Mutations in a minibinder against a DUF7041 domain-containing protein

The target is a DUF7041 domain-containing protein from Bilateria, possibly a single domain of it: MHAVALKLPEFWQEHAAVWFAQAEAQFALRGITQEDTKYYYVVAALNSSTASRVLSLLQDPPEADKYLALKQLLLETFELSEPGACAVAPYTAWFGDSKPSN

The starting binder is: MKLSPEEQERIAKEFFDEIVDYFVKNGLSFDDFLKRGEIIPLPGGLFLWKLFIEGDVYIFFATKDYLDYLMNYVKEEFKRLQ

Folding the sequences together gives this model.
């Protein structure tokens, strides 16, 4: 593969999970499978405000699985400000309150 | 189905045509295009070019020679459309 052209929205701090769903769909459509390549595309989509919030990872990325690490950190940093548990709430209602028997 | 080299080049040119059309419509020059674009060297002799436009990032991943080829294409498109 000599060249790949890709258009992504700039990272959405307020809708991080939706942003990743769209980015991963684009990766799949373009045949982008290498984890390091996905990492660089995500980094390219960060503005300075977002990059500063995850700077420690950008300055010292892990040796392996850096895409997964960046994805998890961005979701933890920004998605927690949005209630995103719609898919989980039905299971909680079906099981009731989980009470430890110990 | 694999894309031929001609189809890959057409797609890359269409990608940059969209950007050039935006710049021309907004009265921006090839110099503005160069200033706003960023090039990030990657391992393996590859380069990532990126440009932010109104909440989107345009990303082009290529060897240096192919990126240079397309930058010359963009320069000529600005001359033609200005």
């Amino acid at each position: 593969m000599h060249a790949v052209a890709l258009k992504l929205p700039e990272f959405w701090q307020e809708h991080a999970a939706v942003w990743f769903a769209q980015a991963e769909a684009q990766f799949a459509l373009r045949g982008i499978t290498q984890e390091d390549t996905k990492y660089y595309y995500v980094v390219a989509a960060l503005n300075s405000s977002t990059a500063s919030r995850v700077l420690s990872l950008l300055q010292d990325p892990p040796e392996a699985d850096k895409y997964l690490a960046l994805k998890q950190l961005l979701l933890e940093t920004f998605e927690l400000s949005e209630p995103g548990a719609c898919a989980v709430a039905p299971y909680t209602a079906w099981f009731g309150d989980s009470k430890p028997s110990n | 189905m694999k894309l031929s080299p001609e189809e890959q080049e057409r797609i890359a040119k269409e990608f940059f045509d969209e950007i050039v059309d935006y710049f021309v419509k907004n009265g921006l020059s090839f110099d503005d295009f160069l200033k706003r674009g960023e090039i990030i060297p990657l391992p393996g002799g590859l380069f990532l070019w990126k440009l932010f436009i109104e909440g989107d990032v345009y990303i082009f991943f290529a060897t240096k020679d192919y990126l240079d080829y397309l930058m010359n294409y963009v320069k000529e498109e600005f001359k033609r459309l200005q």

All structures and binding changes described here come from computation, and none has been measured.

Round 1 makes two mutations in the binder, I to W at position 11 in helix 1 and V to L at position 57 in strand 3. I11 has no stable contact with the target, while V57 forms a backbone hydrogen bond with target L8 and rests against L8 and A45. Computed binding goes down sharply, and the starting design remains the parent. The variant cannot be placed reliably on the target, so its contacts are unknown. Either larger side chain could be responsible.

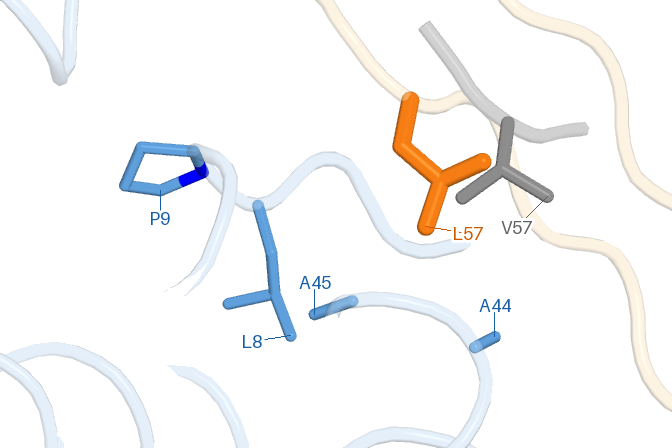
V to L at position 57, with the old side chain in gray, the new one in orange, and target L8, P9, A44 and A45 in blue. Only one of the repeated predictions is pictured each time, with dashes for its possible hydrogen bonds; the description keeps to bonds found in a majority of the models.

Round 2 combines F to R at position 52 in strand 2 with F to I at position 61 in strand 3. F52 lies against target E10, and F61 touches target Y41 while its backbone pairs with target V4. The variant is predicted to bind more tightly and becomes the parent. R52 adds a salt bridge to E10, I61 keeps the contacts of F61, and binder F15 gains target L6. The binder's V57 side chain shifts from target L8 and A45 to E10. Giving the acidic E10 a positive partner is a plausible reason for the gain, although the two mutations are not tested separately.

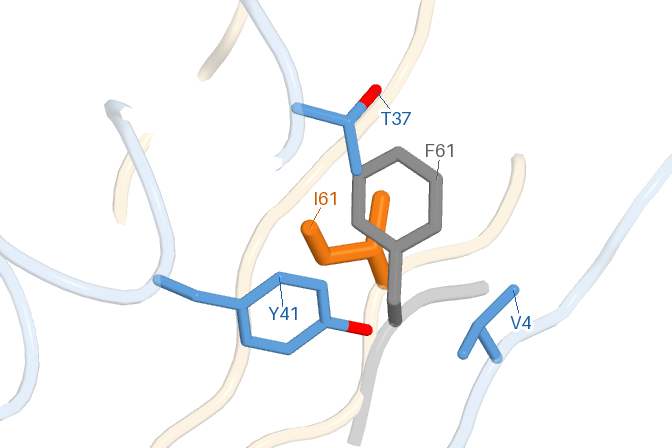
F to I at position 61, with target V4, T37 and Y41.

Round 3 changes D to S at position 56 in strand 3, where the aspartate lies against target K7 and forms a salt bridge with it. Predicted affinity is essentially unchanged, and the parent is kept. S56 still touches K7 but cannot pair with its charge. Binder R52 gains a hydrogen bond to the backbone of target L46, and binder F15 loses target L6. Either the salt bridge contributes little or these changes offset one another.

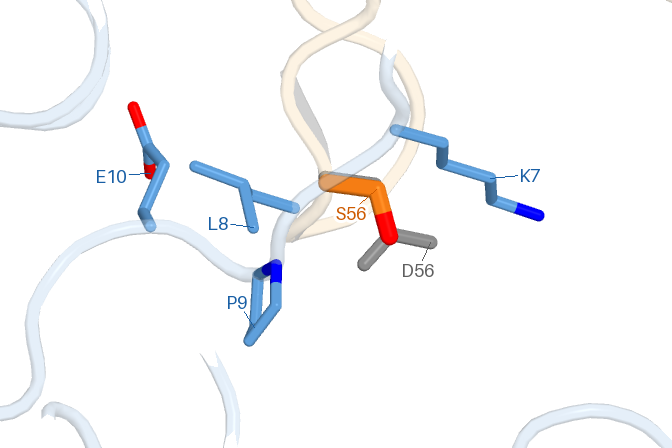
D to S at position 56, beside target K7, L8, P9 and E10.

Round 4 tests V to F at position 57, whose valine pairs with the backbone of target L8 and touches target E10. The variant underperforms in silico and is dropped. F57 retains both interactions and also reaches target A45, so lost contacts do not explain the result. A small, branched residue that favors strands may suit this backbone pairing better than a bulky ring.

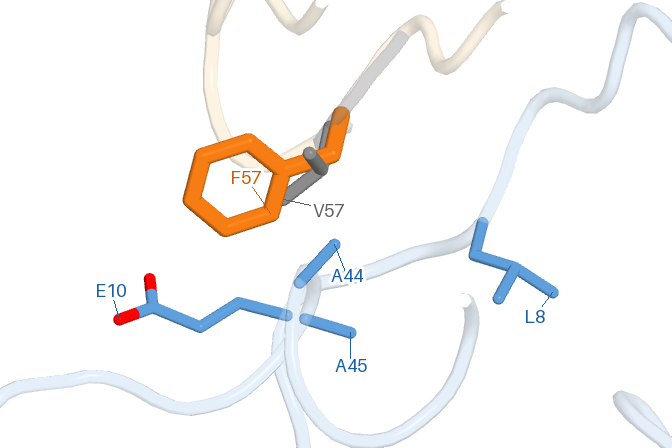
V to F at position 57, with target L8, E10, A44 and A45.

Round 5 changes M to S at position 1, the binder's N-terminus, which has no lasting contact with the target. Computed binding goes up, and the mutation is carried forward. S1 makes no lasting contact either, so the interface offers no explanation for the gain.

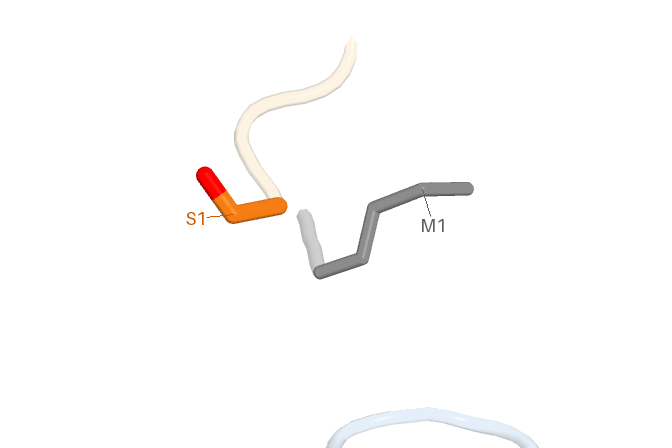
M to S at position 1, with no target residue near enough to draw.

Round 6 makes L to F at position 48 in strand 2, where the leucine sits against Y40 and A44 on a target helix. The variant is predicted to bind much more weakly, and L48 stays. F48 touches the same residues, but binder P43 loses its contact with Y40. The larger, more rigid ring probably fits this surface poorly and disturbs the neighboring packing.

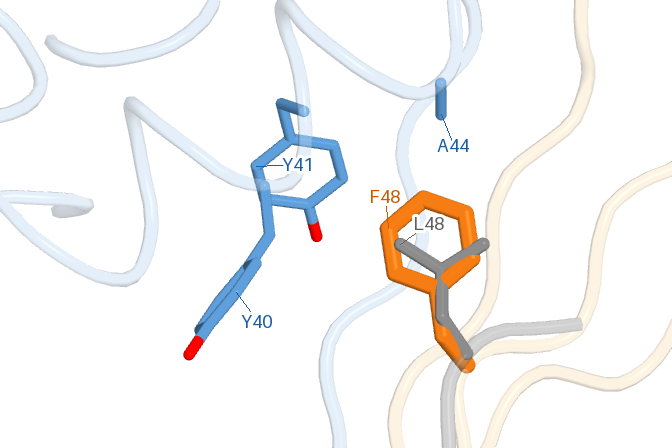
L to F at position 48, facing target Y40, Y41 and A44.

Round 7 changes K to M at position 50, also in strand 2. The lysine rests on target A44 and donates a hydrogen bond to its backbone. Computed binding holds about level, so the parent keeps K50. Methionine preserves the packing without the hydrogen bond, and binder V57 moves from target E10 to L8 and A45. This suggests that the nonpolar stem of the lysine supplies most of what is needed here.

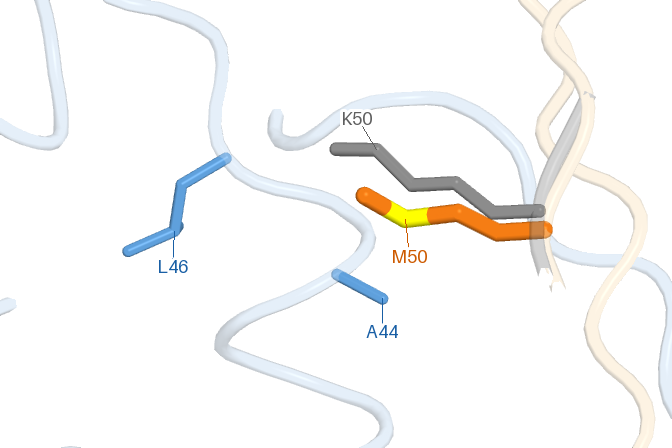
K to M at position 50, near target A44 and L46.

Round 8 tests R to H at position 52, where the arginine lies along target E10 and forms a salt bridge with it. Predicted affinity falls, and R52 is retained. H52 still touches E10, with a hydrogen bond in place of the salt bridge, and binder V57 again trades target E10 for L8 and A45. Since that shift came without a clear cost in round 7, the likelier cause is that a shorter, mostly neutral histidine complements the glutamate less well.

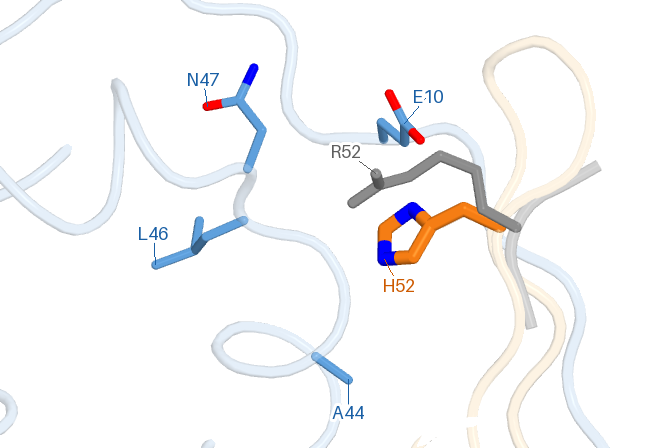
R to H at position 52, with target E10, A44, L46 and N47.

Round 9 changes F to L at position 60 in strand 3, where the ring covers A3, V4 and A5 of the target strand. The variant outperforms the parent in silico by a wide margin and replaces it. L60 contacts A3 and A5, while binder I11 now reaches target R30 and binder Y66 reaches target H2. A smaller hydrophobic side chain over the two alanines may let the binder's helices settle closer to the target.

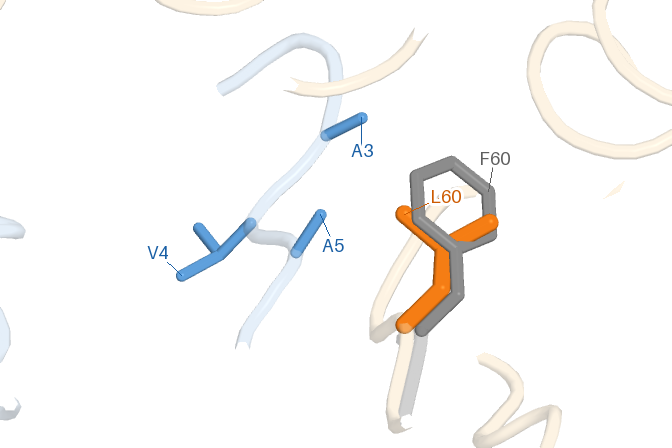
F to L at position 60, against target A3, V4 and A5.

Round 10 pairs I to V at position 11 with L to A at position 48. In the parent, I11 contacts target R30, and L48 contacts target Y40 and A44. Together the mutations are predicted to diminish binding greatly, and neither is kept. V11 only grazes R30, and A48 no longer holds any contact with the target. Lost hydrophobic packing on the target helix is a likely cause, but the shorter side chain at position 11 may contribute.

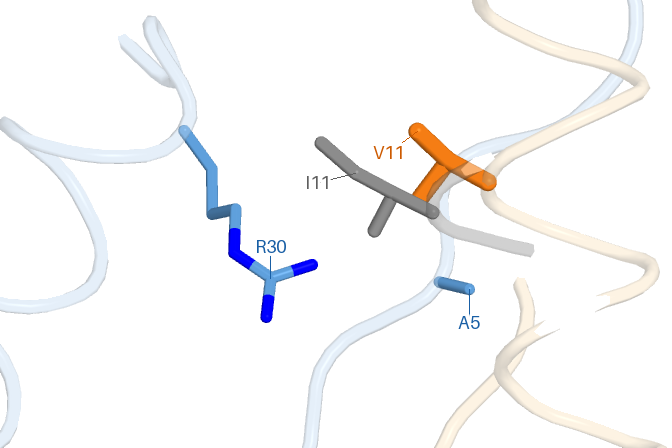
I to V at position 11, with target A5 and R30.

Round 11 makes T to S at position 63, in the loop after strand 3, where the threonine just brushes target H2. The variant performs much like the parent in silico and is not adopted. S63 has the same marginal contact, suggesting that the threonine methyl group does little in this parent.

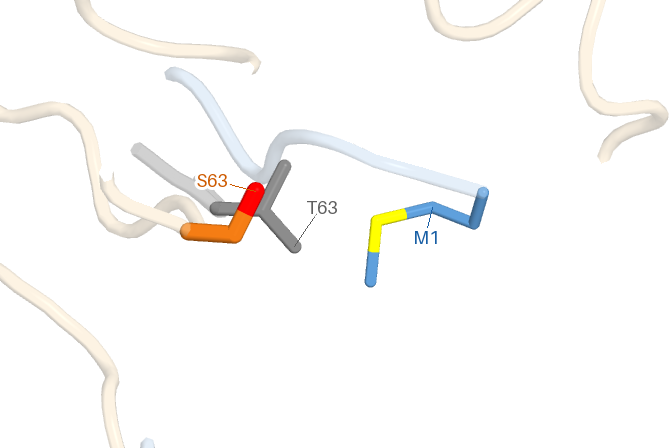
T to S at position 63, near target M1.

Round 12 combines P to K at position 5 in helix 1 with T to G at position 63. Both original residues make only glancing contact with target H2. Predicted affinity hardly moves, and the parent stands. Neither K5 nor G63 maintains a target contact. Both positions appear peripheral in this design, although opposing effects cannot be excluded.

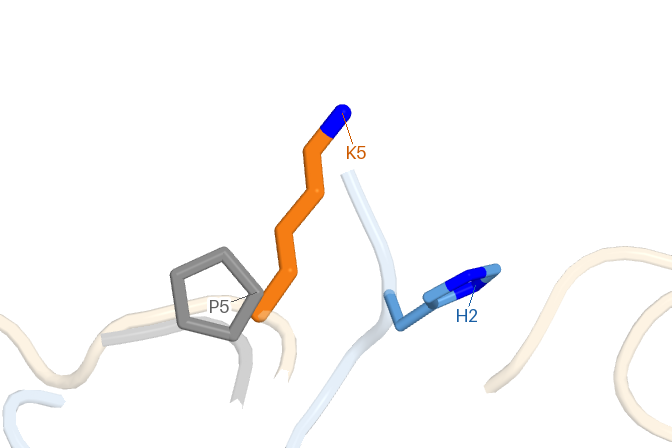
P to K at position 5, near target H2.

Round 13 changes I to Y at position 11, where the isoleucine leans on target R30. Computed binding stays about the same, and I11 remains. Y11 makes only slight contact with R30, so close packing there seems dispensable. This tolerance points toward positions 57 and 48 as the main sources of the losses in rounds 1 and 10, though tyrosine need not behave like tryptophan or valine.

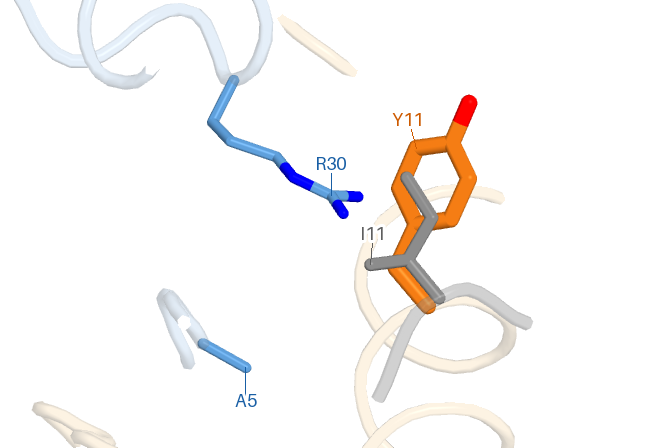
I to Y at position 11, with target A5 and R30.

Round 14 tests Y to A at position 66 in helix 3, where the tyrosine lies against target H2 and A3. The mutation is predicted to boost binding and enters the parent. A66 only skims target M1, H2 and A3, but other binder residues engage them: Q8 hydrogen bonds to the backbone of A3, E9 contacts M1, and T63 pairs its backbone with that of H2. Removing the ring probably makes room for the target's N-terminus to lie along the binder.

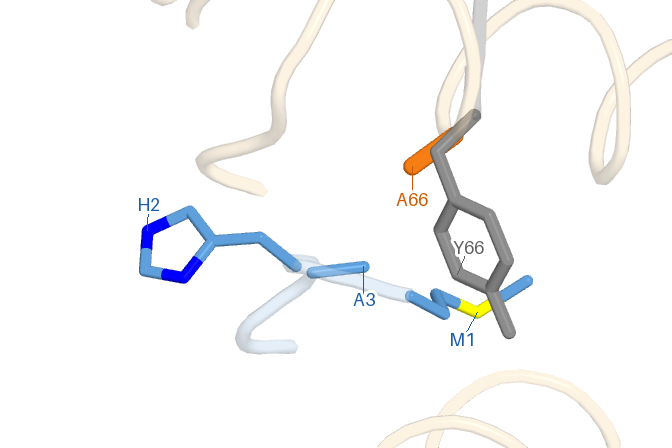
Y to A at position 66, beside target M1, H2 and A3.

Round 15 joins T to S at position 63 with L to D at position 70 in helix 3. T63 now touches target H2 and shares a backbone hydrogen bond with it, and L70 contacts target M1. The variant is predicted to bind more weakly and is set aside. Neither new residue stays in contact with the target, and binder Q8 loses its hydrogen bond to target A3. A charged aspartate is probably a poor partner for the methionine side chain. However, the neutral result for serine in round 11 predates the backbone bond to H2, so either mutation may matter here.

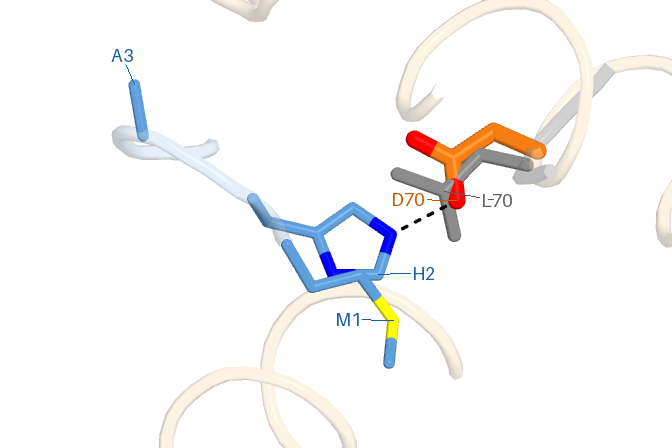
L to D at position 70, with target M1, H2 and A3.

Round 16 changes L to F at position 42 in strand 1, where the leucine rests against target Y40. Computed binding goes down, and the parent keeps L42. F42 still contacts Y40, so the contacts alone do not account for the drop. As at position 48, leucine may fit against this tyrosine more readily than a rigid ring does.

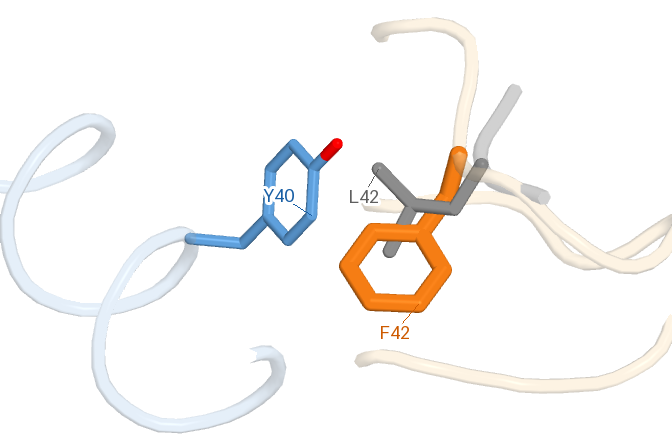
L to F at position 42, against target Y40.

The best design overall is the parent established in round 14. It carries M to S at position 1, F to R at position 52, F to L at position 60, F to I at position 61 and Y to A at position 66. It is predicted to bind much more tightly than the starting design, with a confidently modelled interface. Its sequence is: SKLSPEEQERIAKEFFDEIVDYFVKNGLSFDDFLKRGEIIPLPGGLFLWKLRIEGDVYILIATKDALDYLMNYVKEEFKRLQ

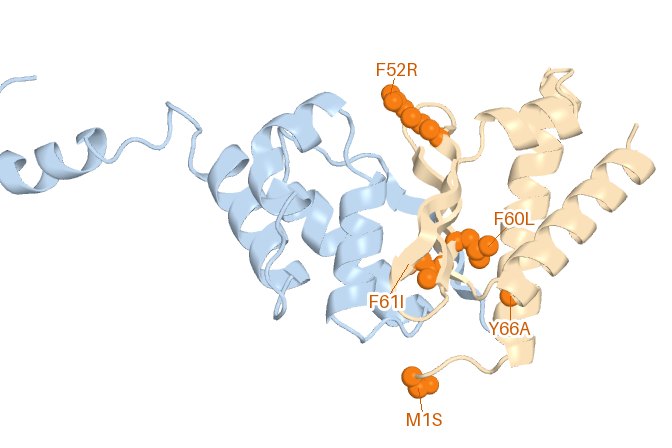
The final complex, with the target in pale blue, the binder in pale orange, and side chains that differ from the start as orange spheres.

For this target, the predictions favor a binder that pairs a strand with the target's N-terminal segment. Binder G55, V57, I59, I61 and T63 form backbone hydrogen bonds with target E10, L8, L6, V4 and H2, respectively. Aliphatic side chains suit this strand, with valine at position 57, isoleucines at positions 59 and 61 against target Y41, and especially leucine at position 60 over target A3 and A5. Leucines at binder positions 42 and 48 cover the target helix around Y40 and A44, and arginine at position 52 complements target E10. A small residue at position 66 appears to leave room for the target's N-terminus, whose M1 meets binder L70. The charges at binder positions 50 and 56 can each be removed with little predicted effect.

The predictions disfavor the aromatic residues tested at binder positions 42, 48, 57, 60 and 66, as well as histidine in place of R52. Alanine at position 48 and aspartate at position 70 also look unfavorable, although each is tested only alongside another mutation.